# A minibinder for a BLUF domain protein

The target is a BLUF domain protein from Desulfatibacillum.

Target sequence: MTMVRLIYTSQLSDNCGVPEVRSILKAARVNNQKIGVTGLLCYDPTHFMQWIEGERNIISRLYHSIAADPRHTNVVLLDYGEIFQREFAKWSMAYVNPGDVSQDIILRYCSSIELNPYSMSAEAARSFMLDIAQMKRSTLDSDI

Starting binder: MINFSGLTREQLFEELRKLVKGSPKNKPKAKKVLRAFREFVEEFDDELSSDEAALVFAIAVRQIKKAQQ

A model of the two together, with the target as the first chain:
């Protein structure tokens, strides 16, 4: 069994509203648990940036399904590689907002406080998402 | 709250309500988005994480702001 990591970015379609995102969240909860997929979804009001990790064939099929989904556009693969261990114990999400603590992390990898994943190298994308995940753990000291 | 994923569902709803109140154009469209957010949160009440609620909130804000164009 070969485990892989895949990072992509995309833009939400203009017609993707609350009902469409509701459908995405339902599918992600059910499918990711069943098929052994973990990772992180970073998002802002117009971008998705997603790290998925799991078995090679499962990740490949999932990515093809993601790329064909009309609820987002301009899907670009940023990084792909074999891994020997997962970086995430479970599926996670992080909102990225220029007006909060994530601003410092955005400025390490982007030319402004507005997230631009399309300008990131594979190494930058990996490092950015790991930094966001660590920041979320450090700044959200909550039981919930 | 610094992070939207740390806000309660009620706090997120109040932020959207304030945004709709301050949005002079296309009020019916903006109010429809607010209703969709409430319905979504109520449907998934005990299953919805704060991070998922924050994502849906961000999409609702985008829709309301786009209606002001």
């Amino acid at each position: 069994m070969t485990m892989v990591r895949l990072i992509y970015t995309s833009q939400l379609s203009d017609n993707c509203g609350v009902p469409e995102v509701r459908s995405i969240l339902k599918a992600a909860r059910v499918n990711n648990q069943k098929i052994g997929v973990t990772g992180l979804l970073c998002y802002d009001p117009t971008h998705f940036m997603q790290w998925i990790e799991g078995e090679r064939n499962i990740i490949s099929r999932l990515y093809h399904s993601i790329a064909a989904d009309p609820r987002h556009t301009n899907v670009v693969l940023l990084d792909y590689g074999e891994i020997f261990q997962r970086e995430f114990a479970k599926w996670s999400m992080a909102y990225v907002n220029p007006g909060d603590v994530s601003q410092d992390i955005i400025l390490r990898y982007c030319s402004s406080i507005e997230l631009n994943p399309y300008s990131m190298s594979a190494e930058a994308a990996r490092s950015f998402m790991l930094d966001i995940a660590q920041m979320k753990r450090s700044t959200l000291d909550s039981d919930i | 709250m610094i992070n939207f994923s740390g806000l309660t569902r009620e706090q997120l709803f109040e932020e959207l309500r304030k945004l709709v109140k301050g949005s002079p154009k296309n009020k019916p469209k903006a109010k429809k988005v607010l209703r969709a957010f409430r319905e979504f949160v109520e449907e998934f009440d005990d299953e919805l994480s704060s991070d998922e609620a924050a994502l849906v909130f961000a999409i609702a804000v985008r829709q309301i702001k786009k209606a002001q164009q």

All structures and binding outcomes here are computed, not measured.

## Helices 2 and 3 and their connecting loop

Step 1 mutates the binder's Phe44 to Tyr, Ser49 to Asp and Val56 to Asn. For predicted binding, this is strongly detrimental. Phe44 originally lies against the target's Arg22 and Lys26, and Val56 against its Val18. The variant cannot be placed reliably, perhaps because polar Asn suits that hydrophobic contact poorly.

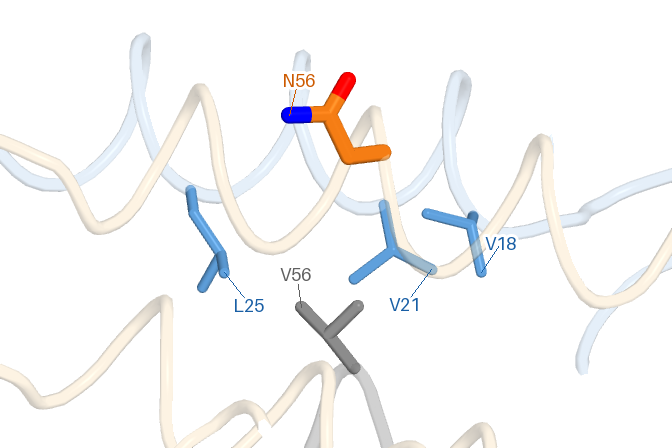
Val56 to Asn, overlaid on the earlier pose near the target's Val18, Val21 and Leu25, with the old side chain gray, the new orange and target residues blue. Here and below, any dashes link polar atoms that lie close in one sampled model; a bond that most other predictions lack is treated as absent in the text.

Once Asn3 to Leu and Arg62 to Glu are in the sequence (step 2), predicted affinity is about unchanged. Neither residue at position 3 contacts the target steadily. Glu62 keeps touching the target's Pro45 but loses arginine's hydrogen bond to the Cys16 backbone, which seems dispensable here. The starting binder remains the working design.

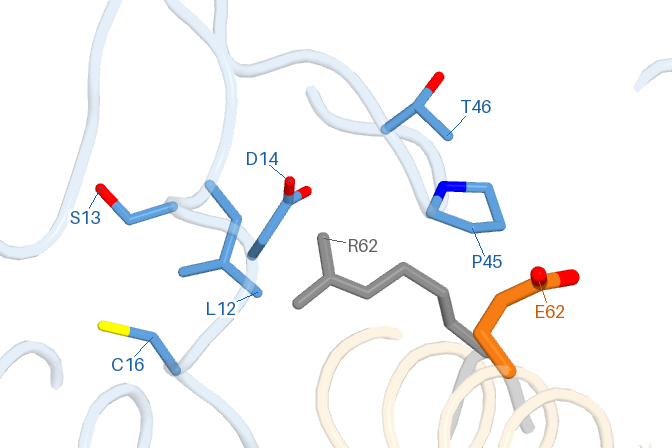
Arg62 to Glu, near the target's Cys16 and Pro45.

With Ala36 to Glu, Val56 to Leu and Ala58 to Phe in place (step 3), the binder is predicted to outbind the working design, and replaces it. Glu36 reaches beyond the target's Val18 to Pro19, and Leu56 adds Val21. Phe58 covers the target's Tyr43, Asp44, Pro45 and Tyr95, where alanine made only glancing contact. Larger side chains probably fill unused space, though their separate effects are unknown.

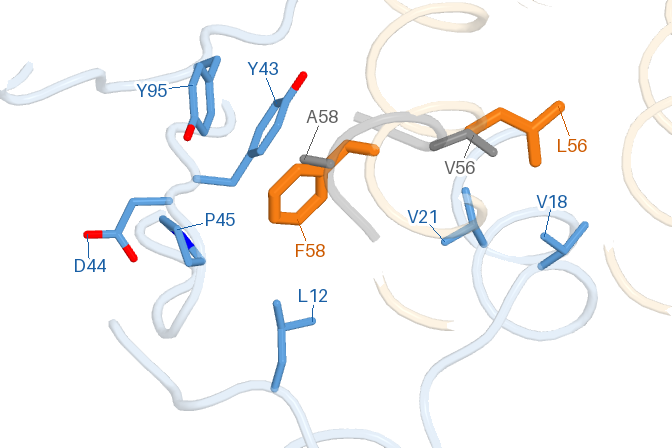
Ala58 to Phe and Val56 to Leu, with the target's Val18, Val21, Tyr43, Pro45 and Tyr95.

Step 4 evaluates Phe40 to Leu, Leu55 to Phe and Gln63 to Arg, and yields a looser predicted binder. On the target, Leu40 loses Pro19, Phe55 trades Met93 for Leu25 and Phe48, and Arg63 moves a backbone hydrogen bond from Val18 to Asp14. The binder shifts, possibly to accommodate the ring at 55.

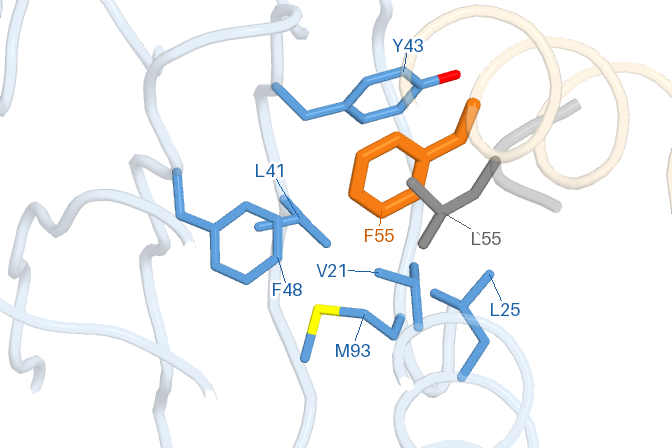
Leu55 to Phe, among the target's Val21, Leu25, Tyr43 and Phe48.

Versus the working design, step 5's Phe37 to Leu, Phe44 to Ala and Ala60 to Arg bind far worse in the prediction. No dependable pose emerges. Alanine removes a ring lying across the target's Leu25, Lys26 and Arg29. Positions 37 and 60 previously only graze the target's Val18, but changing them might disturb the binder's own packing.

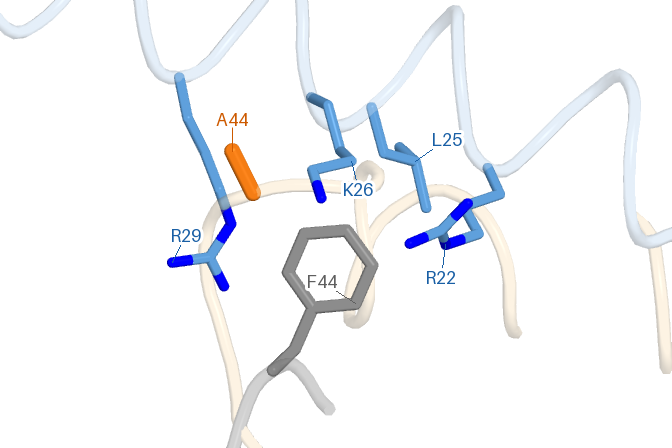
Phe44 to Ala, overlaid on the earlier pose beside the target's Leu25, Lys26 and Arg29.

## Near the target's Lys136

Step 6 brings Glu36 to Tyr, Asp51 to His and Arg62 to Asn, which are computed to be detrimental. Tyr36 keeps the same partners, but His51 forfeits a salt bridge to the target's Lys136. Asn62 loses arginine's hydrogen bonds, by now to the backbone of the target's Leu12, Ser13 and Cys16, and the binder shifts. Either polar loss could matter.

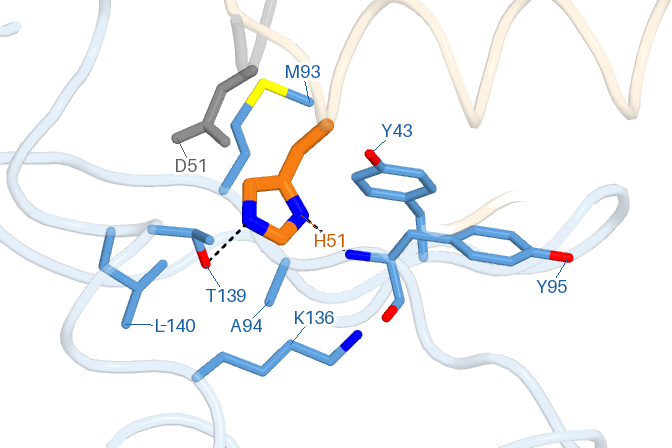
Asp51 to His, near the target's Tyr43, Lys136 and Thr139.

Once step 7 introduces Glu36 to Gly, Phe40 to Tyr and Asp51 to Ala, expected affinity is much lower. The binder's position becomes uncertain. Alanine cannot pair with the target's Lys136, glycine has no side chain to cover its Val18 and Pro19, and tyrosine brings a hydroxyl toward that same nonpolar patch.

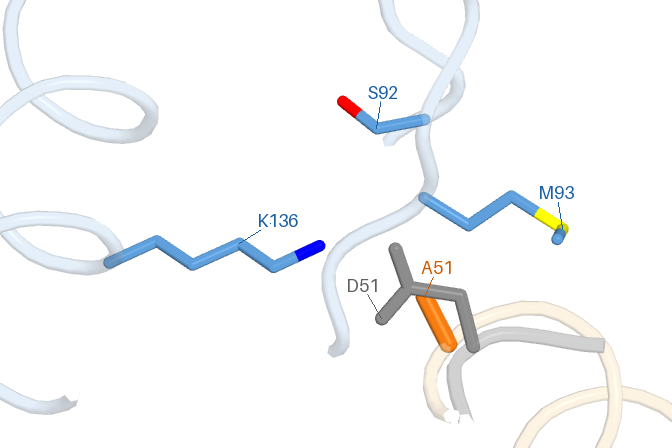
Asp51 to Ala, overlaid on the earlier pose near the target's Met93 and Lys136.

With Asp51 to Tyr and Ala60 to Trp (step 8), the model appears to underperform the working design by a wide margin. Again no reliable complex forms. The charge facing the target's Lys136 is gone, and tryptophan may be too bulky for a site that held alanine.

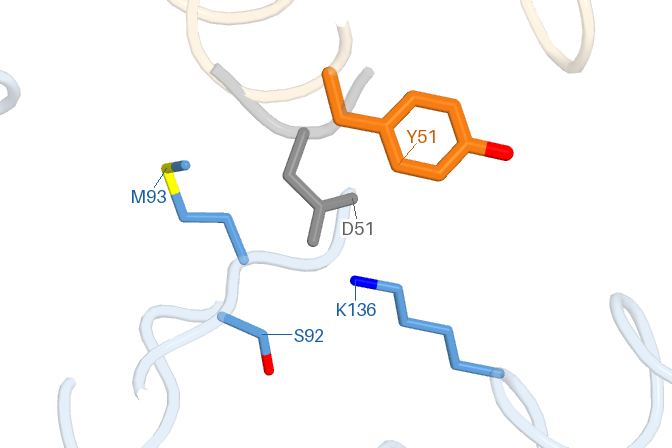
Asp51 to Tyr, overlaid on the earlier pose near the target's Met93 and Lys136.

## The connecting loop and its neighbors

Step 9 tests Leu48 to Phe and Phe58 to Leu, giving a tighter predicted binder that becomes the working design. Leu48 only brushes the target's Arg29, whereas Phe48 rests on its Arg22, Leu25 and Lys26. The long carbon stems of arginine and lysine make good surfaces for a ring. This plausibly outweighs Leu58's smaller footprint, which keeps the target's Tyr43 and Tyr95 but drops Asp44 and Pro45.

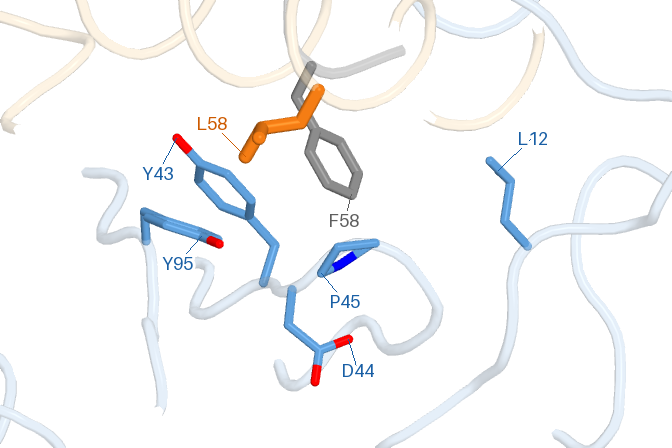
Phe58 to Leu, beside the target's Tyr43, Pro45 and Tyr95.

Against this design, Glu39 to Val, Phe44 to Tyr and Glu52 to Asn (step 10) are predicted to bind worse. Val39 hardly reaches the target, and Tyr44 loses its contact with the target's Arg22. Shorter, uncharged Asn52 still touches the target's Leu25 but gives up Met93 and a salt bridge to Arg29, a likely cost.

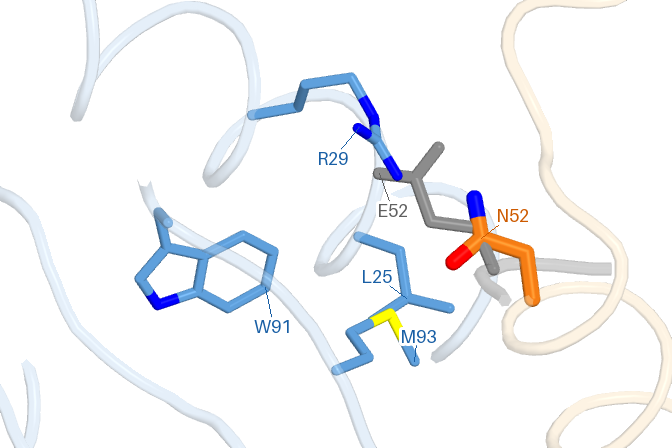
Glu52 to Asn, with the target's Leu25, Arg29 and Met93.

For modelled binding, step 11's Phe40 to Leu, Glu47 to Asp and Phe48 to Leu are detrimental. Leu40 meets the target's Arg22, and Asp47 switches a salt bridge from its Lys26 to Arg29. Leu48 abandons the surface the ring covered, which supports, without isolating, a role for Phe48.

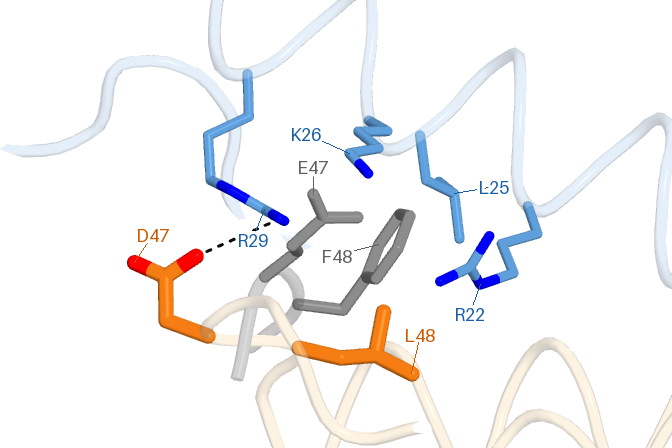
Phe48 to Leu and Glu47 to Asp, facing the target's Arg22, Leu25, Lys26 and Arg29.

Once Phe40 to Ile and Leu58 to Phe are made (step 12), computed affinity is lower. Ile40 gains the target's Val18 and sits more firmly on Arg22, while Phe58 exchanges the target's Tyr95 for Pro45 and Asn97. The binder's Phe48 slips off the target's Lys26, but the contacts offer no clear explanation.

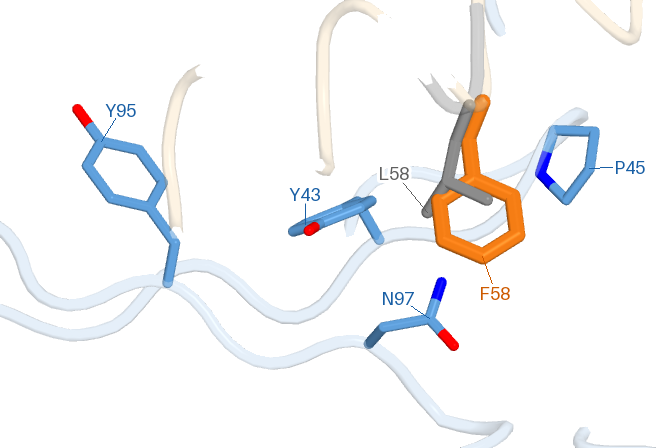
Leu58 to Phe, with the target's Tyr43, Pro45, Tyr95 and Asn97.

With Glu47 to Gly, Leu58 to Phe and Lys66 to Leu (step 13), the binder is expected to outbind the working design, and all three carry forward. Gly47 loses the salt bridge to the target's Lys26, and Leu66 replaces one to its Asp14 with simple packing. Phe58 now meets the target's Tyr43, Asn97 and Pro98. Glycine may let the loop settle, since the binder's Asp46 and Phe48 both engage the target's Arg29, and the binder's Glu43 pairs with Arg22. Phe58 also appears in step 12, so its own effect remains unresolved.

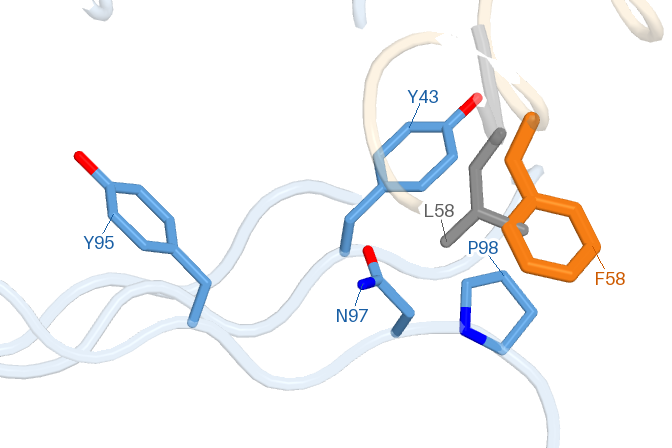
Leu58 to Phe, with the target's Tyr43, Tyr95, Asn97 and Pro98.

Step 14 evaluates Arg38 to Lys, Phe44 to Glu and Ala67 to Leu, and the result is a looser predicted binder. None of these positions steadily touches the target before or after, so the effect is probably indirect. Elsewhere, the binder's Arg62 and Gln63 lose hydrogen bonds to the backbone of the target's Ser13 and Asp14, respectively.

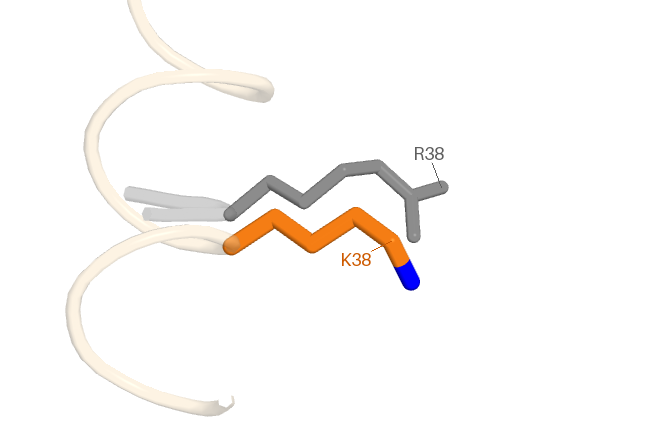
Arg38 to Lys, with no target residue close enough to be drawn.

## The start of helix 3

Versus the working design, Asp51 to Tyr and Glu52 to Ile (step 15) bind far worse in the model. Asp51 normally pairs with the target's Lys136 and makes a backbone hydrogen bond with its Asn97, while Glu52 lies against its Leu25 and Tyr95. With both acids removed, no pose can be trusted.

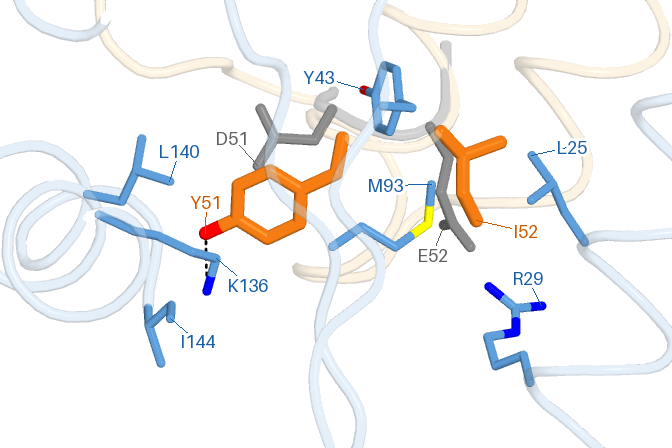
Asp51 to Tyr and Glu52 to Ile, near the target's Leu25, Arg29 and Lys136.

Step 16 makes Ser5 to Ala, Phe40 to Ile and Asp51 to Gly, a strongly detrimental set for predicted binding. Ala5 loses only marginal contacts, and Ile40 adds the target's Val18. Gly51 holds neither Lys136 nor Asn97 of the target. The binder's Ser49 and Ser50 reach the target's Asp143, apparently without compensating.

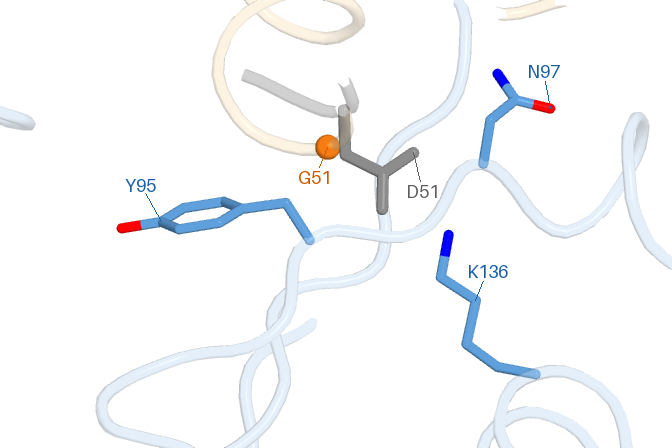
Asp51 to Gly, near the target's Tyr95, Asn97 and Lys136.

## The whole interface

The best design comes from step 13. Its modelled interface is confident, and it is predicted to bind far better than the start, from which it differs at Glu36, Gly47, Phe48, Leu56, Phe58 and Leu66.

Final binder: MINFSGLTREQLFEELRKLVKGSPKNKPKAKKVLREFREFVEEFDDGFSSDEAALLFFIAVRQIKLAQQ

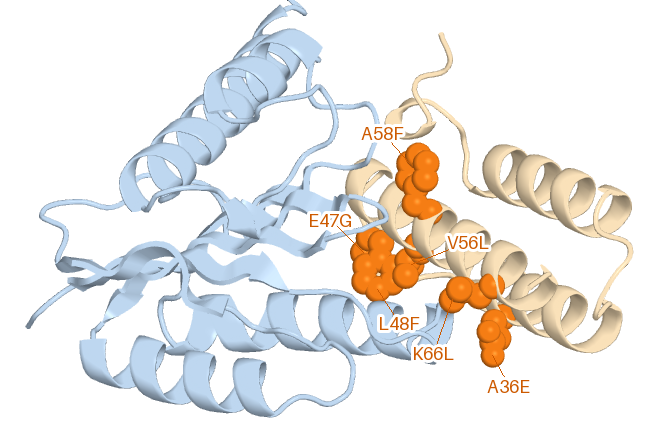
The final complex, with the target pale blue, the binder pale orange and side chains that differ from the start as orange spheres.

The predictions favor a hydrophobic face on helix 3, with Leu55, Leu56 and Ile59 covering the target's Val18, Val21, Leu25 and Tyr43. Position 58 accepts Phe or Leu against the target's Tyr43, and an aromatic ring at 48 suits the target's surface from Arg22 to Arg29.

Around that core, they favor Asp51 opposite the target's Lys136, Glu43 opposite its Arg22, and Glu52 alongside its Leu25. Arg62 and Gln63 supply hydrogen bonds to the target's backbone from Leu12 to Asp14, although Glu62 is tolerated in the starting binder. The salt bridges at 47 and 66 appear expendable.

Since mutations always come in groups, individual roles remain inferences. Still, the predictions argue against replacing Asp51, Phe40 or Phe44, or putting bulky residues at 60, as every variant that does so fares worse.